Interviewer: An arginine in the middle of this site touches both antibody chains. It belongs to our target, the competence-specific genes regulator from Gammaproteobacteria.

The target sequence is: MSDFSDFLREQFSHLGDVSVRRMFGGAGLFCDGLMFALVADEVVYLKVDDHNRAAFEEKELEPFVYQRKAQPVTLSYHRAPEEIFDDPDAARYWGRLALDAAVRGRKT

The starting antibody Fv is: VH: EVQLVQSGAEVKKPGASVKVSCKASGYTITSLITHWVRQAPGQGLEWIGGIYPGIGLLKYRQKFQGRVTMTADTSTSTVYMELSSLRSEDTAVYYCARDSEIKSDGYSTEIIDVWGQGTLVTVSS VL: DVQVTQSPSSLSASVGDRVTITCRSSQSLLDFLFIDQLSWYLHKPGKAPQLLIYEASNRASGVPDRFSGSGSGTDFTLTISSLQPEDFATYYCMQDKKNPYTFGQGTKVEIK

Modelled complex:
């Protein structure tokens, strides 16, 4: 029934068994119990850390920001490049960058 | 098996702060969202916000922004909600509640199904 | 904010009665996964709320089959096919499609 959920799982299927979990009105994408992407307002964001940040900044991919009143809170997730939706090689590359960041964050 | 046990009732004066604890057992608190909901006397249920400790994601209802802080201590399996600058209208029973996961074919839904027993917070002059 | 409004605000009923409560949302609760994000809760004084129905029509574990949910989009219904003594309570619908999560104002079901 959820064509978009099936689409996202297919696009990132090279990472392994990808699951979609609804949260806070959006969704998280998980592989091996690690969240590597989130979906908010139909925008996909990928996990970023110090190792992969330069790739995201080079393409000017904006961080996920919420809470506007006091100090904005940013998560270490940045907007995914649009090519992940149309190019399987792009989905593989950017998905791996995100999952590797999630794996590194787990061990610390 | 899954339980949420909250701290005891509190009586506070206007302007003070209160910190309610919610101790979880039977699951790992970093893996699921914990929500906070309150009910003032004679009123309905009101969602305050939630925390997903796995990635540090917090969501607060706008009216509580600046006055509420939610935290998690994984070593004690406890989630906290602190509400500051208390007013008489903050008198309510405060509940913590756990999000649950019902999996179906690579999809899992979000439902709020396990609730703590509630903590009465009374704010009076 | 998405508003959800229940009708009626209260009702009186007898054991064995069929009870119907409606919940209307200010916008569609069908999410980007095509799932209606509407739940029903039962709440008694001094007790925690109890989940009855999730995703508009799915009964939560352990909930008797006299409880059923229906509807889609903006209009939803909770039905209790044969009211029991333990069913006298306040019932709430809740939407979790969009932040902030919001509850209906409640429907108090009283014995008559």
């Amino acid at each position: 029934m959820s064509d978009f959920s099936d689409f996202l799982r297919e696009q990132f299927s090279h990472l392994g068994d990808v699951s979609v979990r609804r949260m806070f009105g959006g969704a998280g994408l998980f592989c091996d119990g690690l969240m590597f992407a989130l979906v908010a307002d139909e925008v996909v964001y990928l996990k970023v850390d110090d190792h992969n940040r330069a790739a995201f900044e080079e393409k000017e991919l904006e961080p996920f920001v919420y809470q506007r009143k006091a100090q904005p809170v940013t998560l270490s997730y940045h907007r995914a490049p649009e090519e992940i939706f149309d190019d399987p090689d792009a989905a593989r590359y950017w998905g791996r960058l995100a999952l590797d960041a999630a794996v590194r964050g787990r061990k610390t | 098996e899954v339980q949420l046990v909250q701290s005891g009732a509190e009586v506070k004066k206007p302007g003070a702060s209160v910190k309610v604890s919610c101790k979880a057992s039977g699951y790992t608190i970093t893996s699921l969202i914990t929500h906070w909901v309150r009910q003032a006397p004679g009123q309905g249920l009101e969602w305050i916000g939630g925390i997903y400790p796995g990635i540090g994601l917090l969501k607060y209802r706008q009216k509580f922004q600046g006055r509420v802080t939610m935290t998690a201590d994984t070593s004690t399996s406890t989630v906290y909600m602190e509400l500051s600058s208390l007013r008489s209208e903050d008198t309510a029973v405060y509940y913590c509640a756990r999000d649950s996961e019902i999996k179906s074919d690579g999809y899992s839904t979000e439902i709020i199904d396990v609730w703590g027993q509630g903590t009465l917070v009374t704010v009076s002059s | 904010d998405v508003q959800v409004t229940q009708s009626p605000s209260s009702l009186s009923a007898s054991v064995g009665d069929r009870v119907t409560i409606t919940c209307r949302s200010s916008q569609s609760l069908l999410d980007f996964l095509f799932i209606d994000q509407l739940s029903w809760y039962l709440h008694k004084p001094g007790k925690a709320p109890q989940l009855l129905i999730y995703e508009a029509s799915n009964r939560a574990s352990g909930v008797p089959d006299r409880f059923s949910g229906s509807g889609s989009g903006t209009d939803f219904t909770l039905t209790i096919s044969s009211l029991q003594p333990e069913d006298f309570a306040t019932y709430y619908c809740m939407q979790d499609k969009k932040n902030p999560y919001t509850f209906g104002q409640g429907t108090k079901v009283e014995i008559k």

Designer: That is target Arg22, which forms salt bridges with HC Glu110 and LC Asp31. HC and LC mark the binder's heavy and light chains, unprefixed residues are the target's, and numbering runs sequentially along each chain. Nothing here is measured; structures and effects on binding are all predictions.

Interviewer: Call the best design so far the template. Would it hold the target more firmly with HC leucine 32 to histidine, HC isoleucine 33 to proline, HC leucine 58 to isoleucine and LC phenylalanine 32 to valine?

Designer: No, the predicted hold is far weaker. LC Val32 meets Ser2, whereas phenylalanine lies against Phe4, Gly26 and Val39. HC Pro33 keeps Phe24 but loses Met23. HC Ile58 adds packing with Tyr66, and HC His32 still only grazes Arg21. Lost hydrophobic contact is a plausible cause, though no single edit can be blamed.

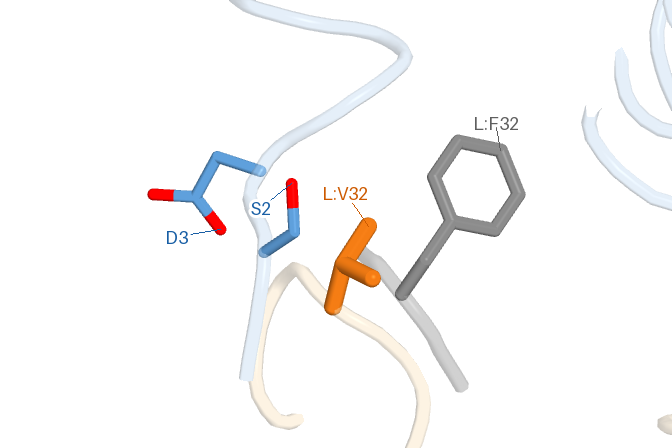
LC phenylalanine 32 (gray, overlaid on the new pose) to valine (orange), with target Ser2 and Asp3 (blue). Throughout, dashed lines are the polar contacts of just the one model drawn; only those that persist from model to model count as bonds in the text.

Interviewer: Is combining HC glycine 50 to glutamate, LC aspartate 31 to glutamate, LC leucine 33 to phenylalanine and LC aspartate 96 to isoleucine likely to hurt the interaction?

Designer: Yes, it is predicted to hurt badly. In the template, both aspartates engage Arg22, LC Leu33 touches Ser5, and HC Gly50 sits near Phe24. Disturbing the arginine's partners or putting charge beside that ring could be costly, but the variant's placement is too uncertain to tell.

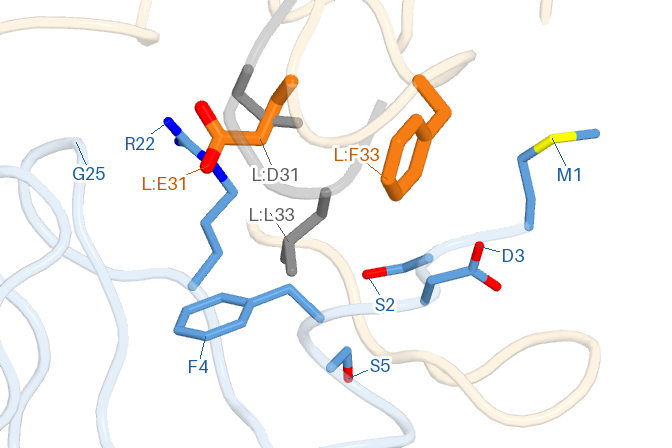
LC leucine 33 to phenylalanine and LC aspartate 31 to glutamate, overlaid on the template's pose near Phe4, Ser5 and Arg22.

Interviewer: True or false: with HC leucine 32 to asparagine, HC glycine 50 to valine, HC tyrosine 52 to arginine and LC phenylalanine 34 to arginine, it no longer binds as well as the template.

Designer: True, modelled binding is much poorer. The template's HC Tyr52 rests on Met23, while the other three positions make only glancing contacts. Extra positive charge may suit this arginine-rich site poorly, but there is no reliable bound structure to check.

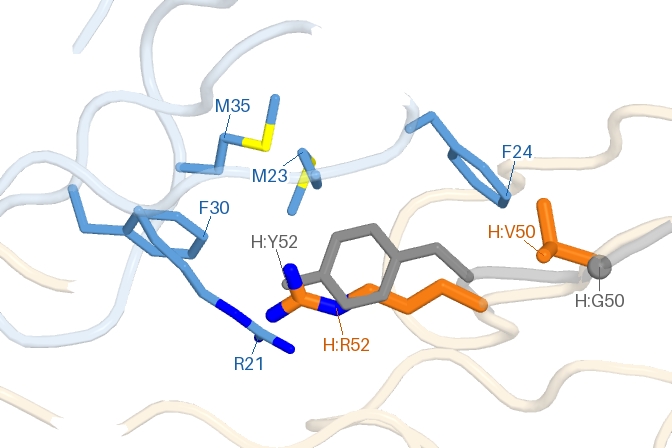
HC tyrosine 52 to arginine and HC glycine 50 to valine, overlaid on the template's pose near Arg21, Met23 and Phe24.

Interviewer: True or false: HC glycine 56 to aspartate would outperform the template.

Designer: False, the prediction is roughly a tie. Glycine brushes Tyr66 and Leu75, whereas aspartate makes backbone hydrogen bonds with Tyr66 and Arg68, plus a salt bridge to Arg68. The cost of stripping water from those charges may cancel the gain. The starting design remains the template.

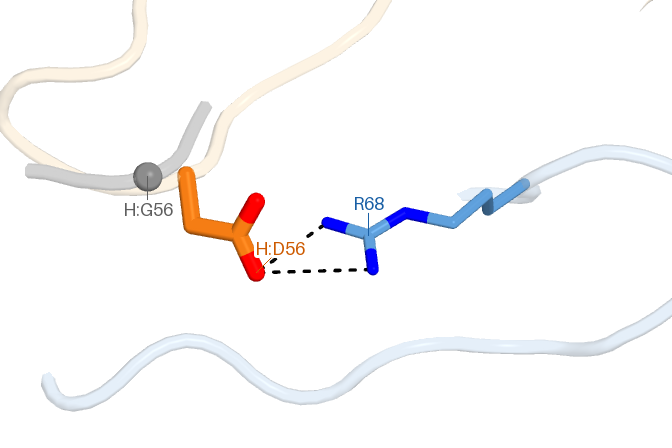
HC glycine 56 to aspartate, with target Arg68.

Interviewer: How does a variant with HC glycine 54 to leucine, HC glutamate 101 to tyrosine, HC threonine 109 to proline and LC phenylalanine 32 to isoleucine stack up?

Designer: Ahead in predicted binding, so all four edits enter the template. HC Tyr101 lies against Arg21, which glutamate hardly reaches. HC Leu54 newly brushes Phe30 and Met35. HC Pro109 still skims Arg22 and may stiffen its loop. LC Ile32 keeps Phe4, exchanging Gly26 and Val39 for Glu42. Better packing could explain the gain, but the credit belongs to the group.

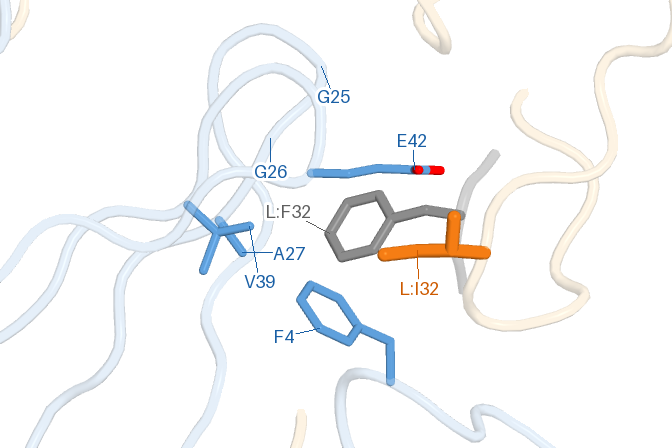
LC phenylalanine 32 to isoleucine, with target Phe4, Gly26, Val39 and Glu42.

Interviewer: Is LC leucine 33 to phenylalanine, by itself, a gain-of-affinity edit?

Designer: Yes, computed affinity improves, and it is carried forward. Leucine packs only against Ser5; the ring also reaches Ser2, Phe4, Val20 and Ala27, and a backbone hydrogen bond to Ser2 appears. It seems to fill a largely nonpolar patch. This edit also belongs to the second variant, which shows how a poor combination can contain an edit that helps elsewhere.

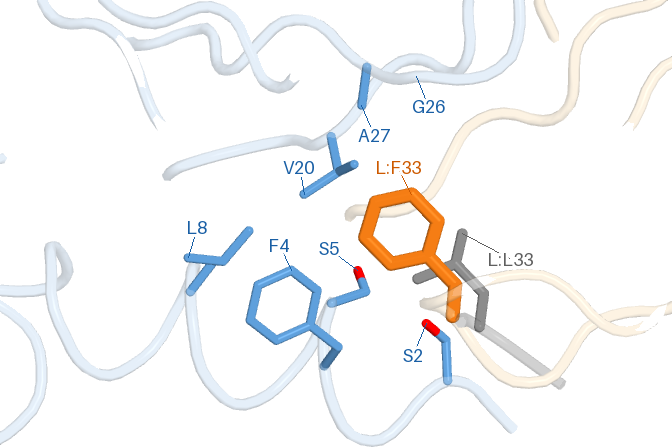
LC leucine 33 to phenylalanine, with target Ser2, Phe4, Ser5, Val20 and Ala27.

Interviewer: Would LC tyrosine 101 to threonine give a firmer hold?

Designer: No, a looser one is expected. Tyrosine leans on Phe24 and hydrogen-bonds to the backbone of Phe24 and Gly25. Threonine makes no lasting contact. It also has a hydroxyl, but apparently lacks the reach to use it.

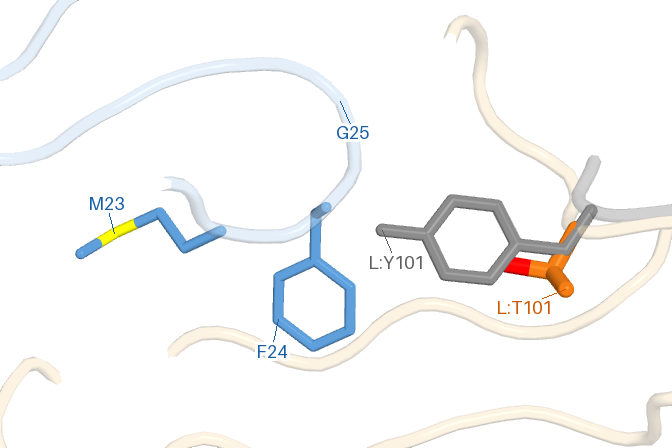
LC tyrosine 101 to threonine, with target Met23, Phe24 and Gly25.

Interviewer: Is HC tyrosine 107 to leucine likely to hurt?

Designer: No, the predicted interaction stays about the same, and the template keeps tyrosine. Leucine preserves the Val20 contact and adds Ser5 and Arg22, suggesting that nonpolar bulk serves here with or without a ring.

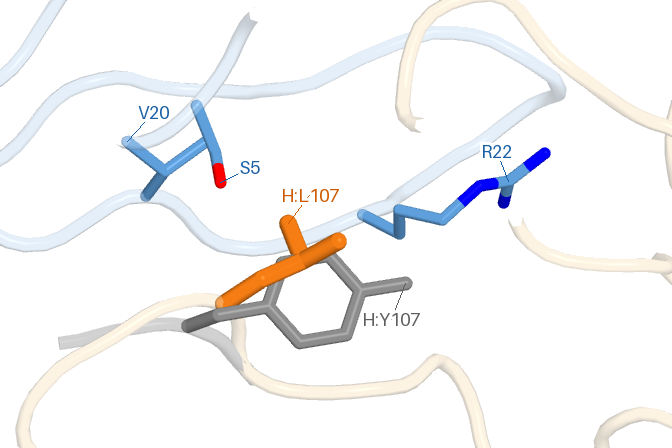
HC tyrosine 107 to leucine, with target Ser5, Val20 and Arg22.

Interviewer: True or false: binding falls below the template's with HC tyrosine 101 to lysine, HC glycine 106 to glutamate, HC glutamate 110 to arginine and LC phenylalanine 34 to tyrosine.

Designer: True, it is predicted to fall far below. HC Lys101 puts positive charge beside Arg21, replacing the ring's packing, and HC Arg110 forfeits the salt bridge to Arg22. HC Glu106 gains a bridge to Arg9, while LC Tyr34 stays peripheral. Repulsion is a reasonable suspect, though the four effects are entangled.

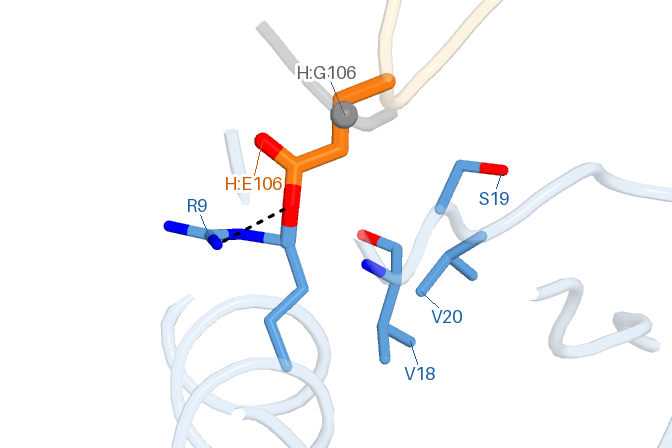
HC glycine 106 to glutamate, with target Arg9, Ser19 and Val20.

Interviewer: True or false: HC glutamate 110 to arginine alone would outperform the template.

Designer: False, it is computed to underperform by a wide margin. Arginine still touches Arg22, but the salt bridge, the Met23 packing and a hydrogen bond to the Phe24 backbone all go. Nearby HC Ser108 also loses its backbone bond with Arg22. This edit suffices for a large drop, probably because it sets like charges together at the centre of the site.

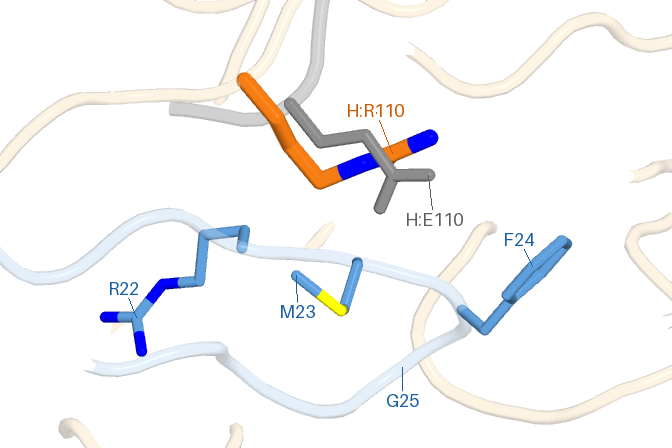
HC glutamate 110 to arginine, with target Arg22, Met23 and Phe24.

Interviewer: How does HC isoleucine 55 to valine with LC lysine 97 to histidine compare with the template?

Designer: Behind it on modelled binding. Valine, one carbon smaller, keeps Met35 but loses Tyr77. Histidine loses the backbone hydrogen bond that LC Lys97 makes with Arg22. Either loss could matter.

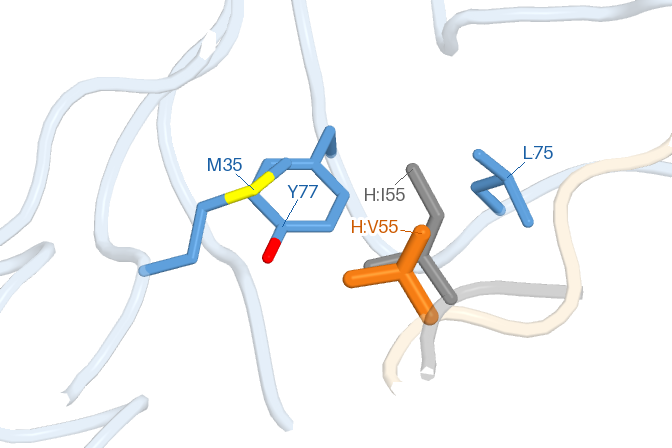
HC isoleucine 55 to valine, with target Met35, Leu75 and Tyr77.

Interviewer: Does LC lysine 97 to asparagine gain affinity?

Designer: No, predicted affinity is essentially unchanged, so lysine stays. Asparagine gives up the same bond to Arg22, which therefore looks dispensable. That points toward the lost Tyr77 contact in the previous variant, although histidine might carry its own penalty.

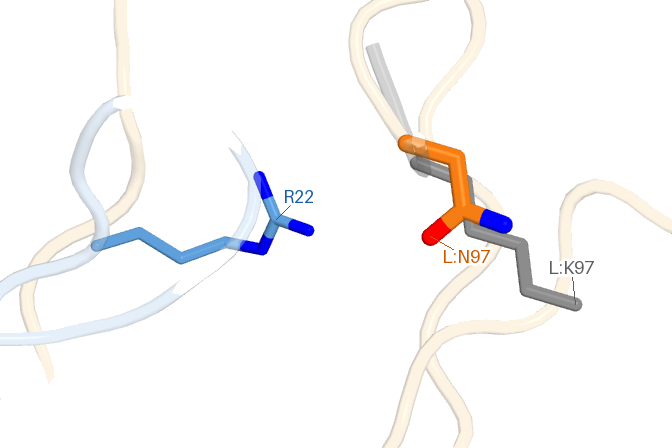
LC lysine 97 to asparagine, with target Arg22.

Interviewer: Would the binder hold on more firmly with LC phenylalanine 34 to asparagine?

Designer: Yes, more firmly by prediction, and the edit joins the template. Phenylalanine only grazes Asp3 and asparagine only grazes Ser2, so the contacts don't explain the improvement.

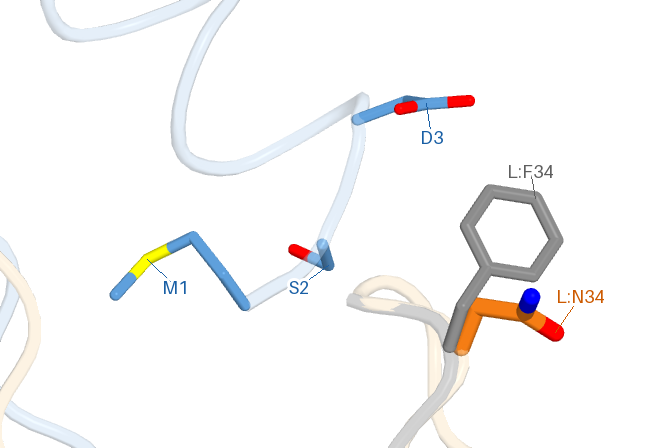
LC phenylalanine 34 to asparagine, with target Met1, Ser2 and Asp3.

Interviewer: Is HC isoleucine 33 to valine together with HC glycine 56 to aspartate likely to hurt?

Designer: No, it is expected to help, and both are kept. HC Val33 retains Phe24 and releases Met23. HC Asp56 keeps glycine's backbone bond with Tyr66 and adds a backbone bond and salt bridge with Arg68. Elsewhere, HC Tyr107 gains a hydrogen bond to Arg22, while HC Glu110 loses its bond to Phe24. Since aspartate alone ties on the starting design, the gain could come from valine, the pairing or the changed template.

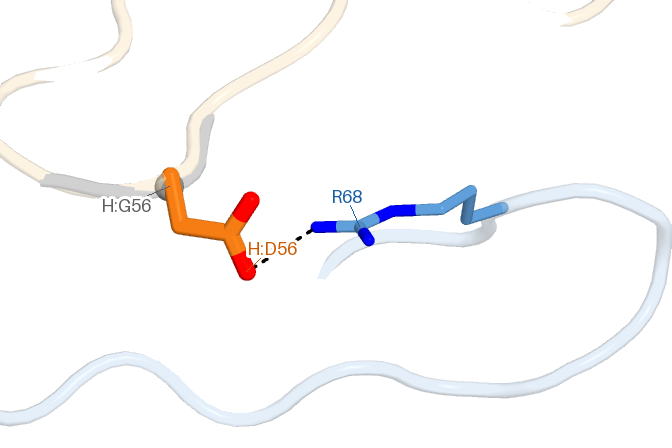
HC glycine 56 to aspartate, with target Arg68.

Interviewer: Which design comes out best overall?

Designer: That one, with predicted binding far better than the start. It carries HC Val33, HC Leu54, HC Asp56, HC Tyr101, HC Pro109, LC Ile32, LC Phe33 and LC Asn34.

Its sequence is: VH: EVQLVQSGAEVKKPGASVKVSCKASGYTITSLVTHWVRQAPGQGLEWIGGIYPLIDLLKYRQKFQGRVTMTADTSTSTVYMELSSLRSEDTAVYYCARDSYIKSDGYSPEIIDVWGQGTLVTVSS VL: DVQVTQSPSSLSASVGDRVTITCRSSQSLLDIFNIDQLSWYLHKPGKAPQLLIYEASNRASGVPDRFSGSGSGTDFTLTISSLQPEDFATYYCMQDKKNPYTFGQGTKVEIK

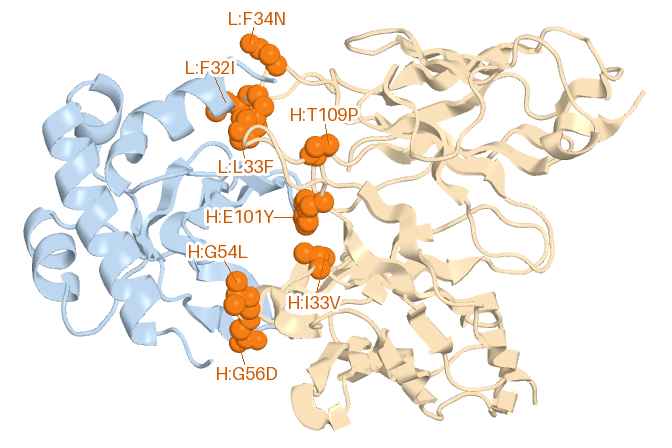
The final complex, with the target pale blue, the binder pale orange and side chains that differ from the start as orange spheres.

Interviewer: What does this target want from a binder?

Designer: The predictions favor acidic and aromatic side chains around Arg21 and Arg22. In the final model, LC Asp31 supplies the salt bridge to Arg22, HC Glu110 lies against Arg22 and Met23, and HC Tyr101 covers both arginines. HC Gly106 and HC Ser108 pair with the target's backbone alongside them.

They also favor side chains with enough reach: phenylalanine at LC 33 for the patch around Phe4, tyrosine at LC 101 for Phe24 and Gly25, and probably isoleucine at HC 55 for Met35 and Tyr77. Asparagine is preferred to phenylalanine at LC 34, for unclear reasons. Aspartate at HC 56 complements Arg68 but shows no benefit alone, while HC 107 tolerates leucine and LC 97 tolerates asparagine.

They argue against shortening LC Tyr101 and, most strongly, against positive charge at HC 110, where it faces Arg22.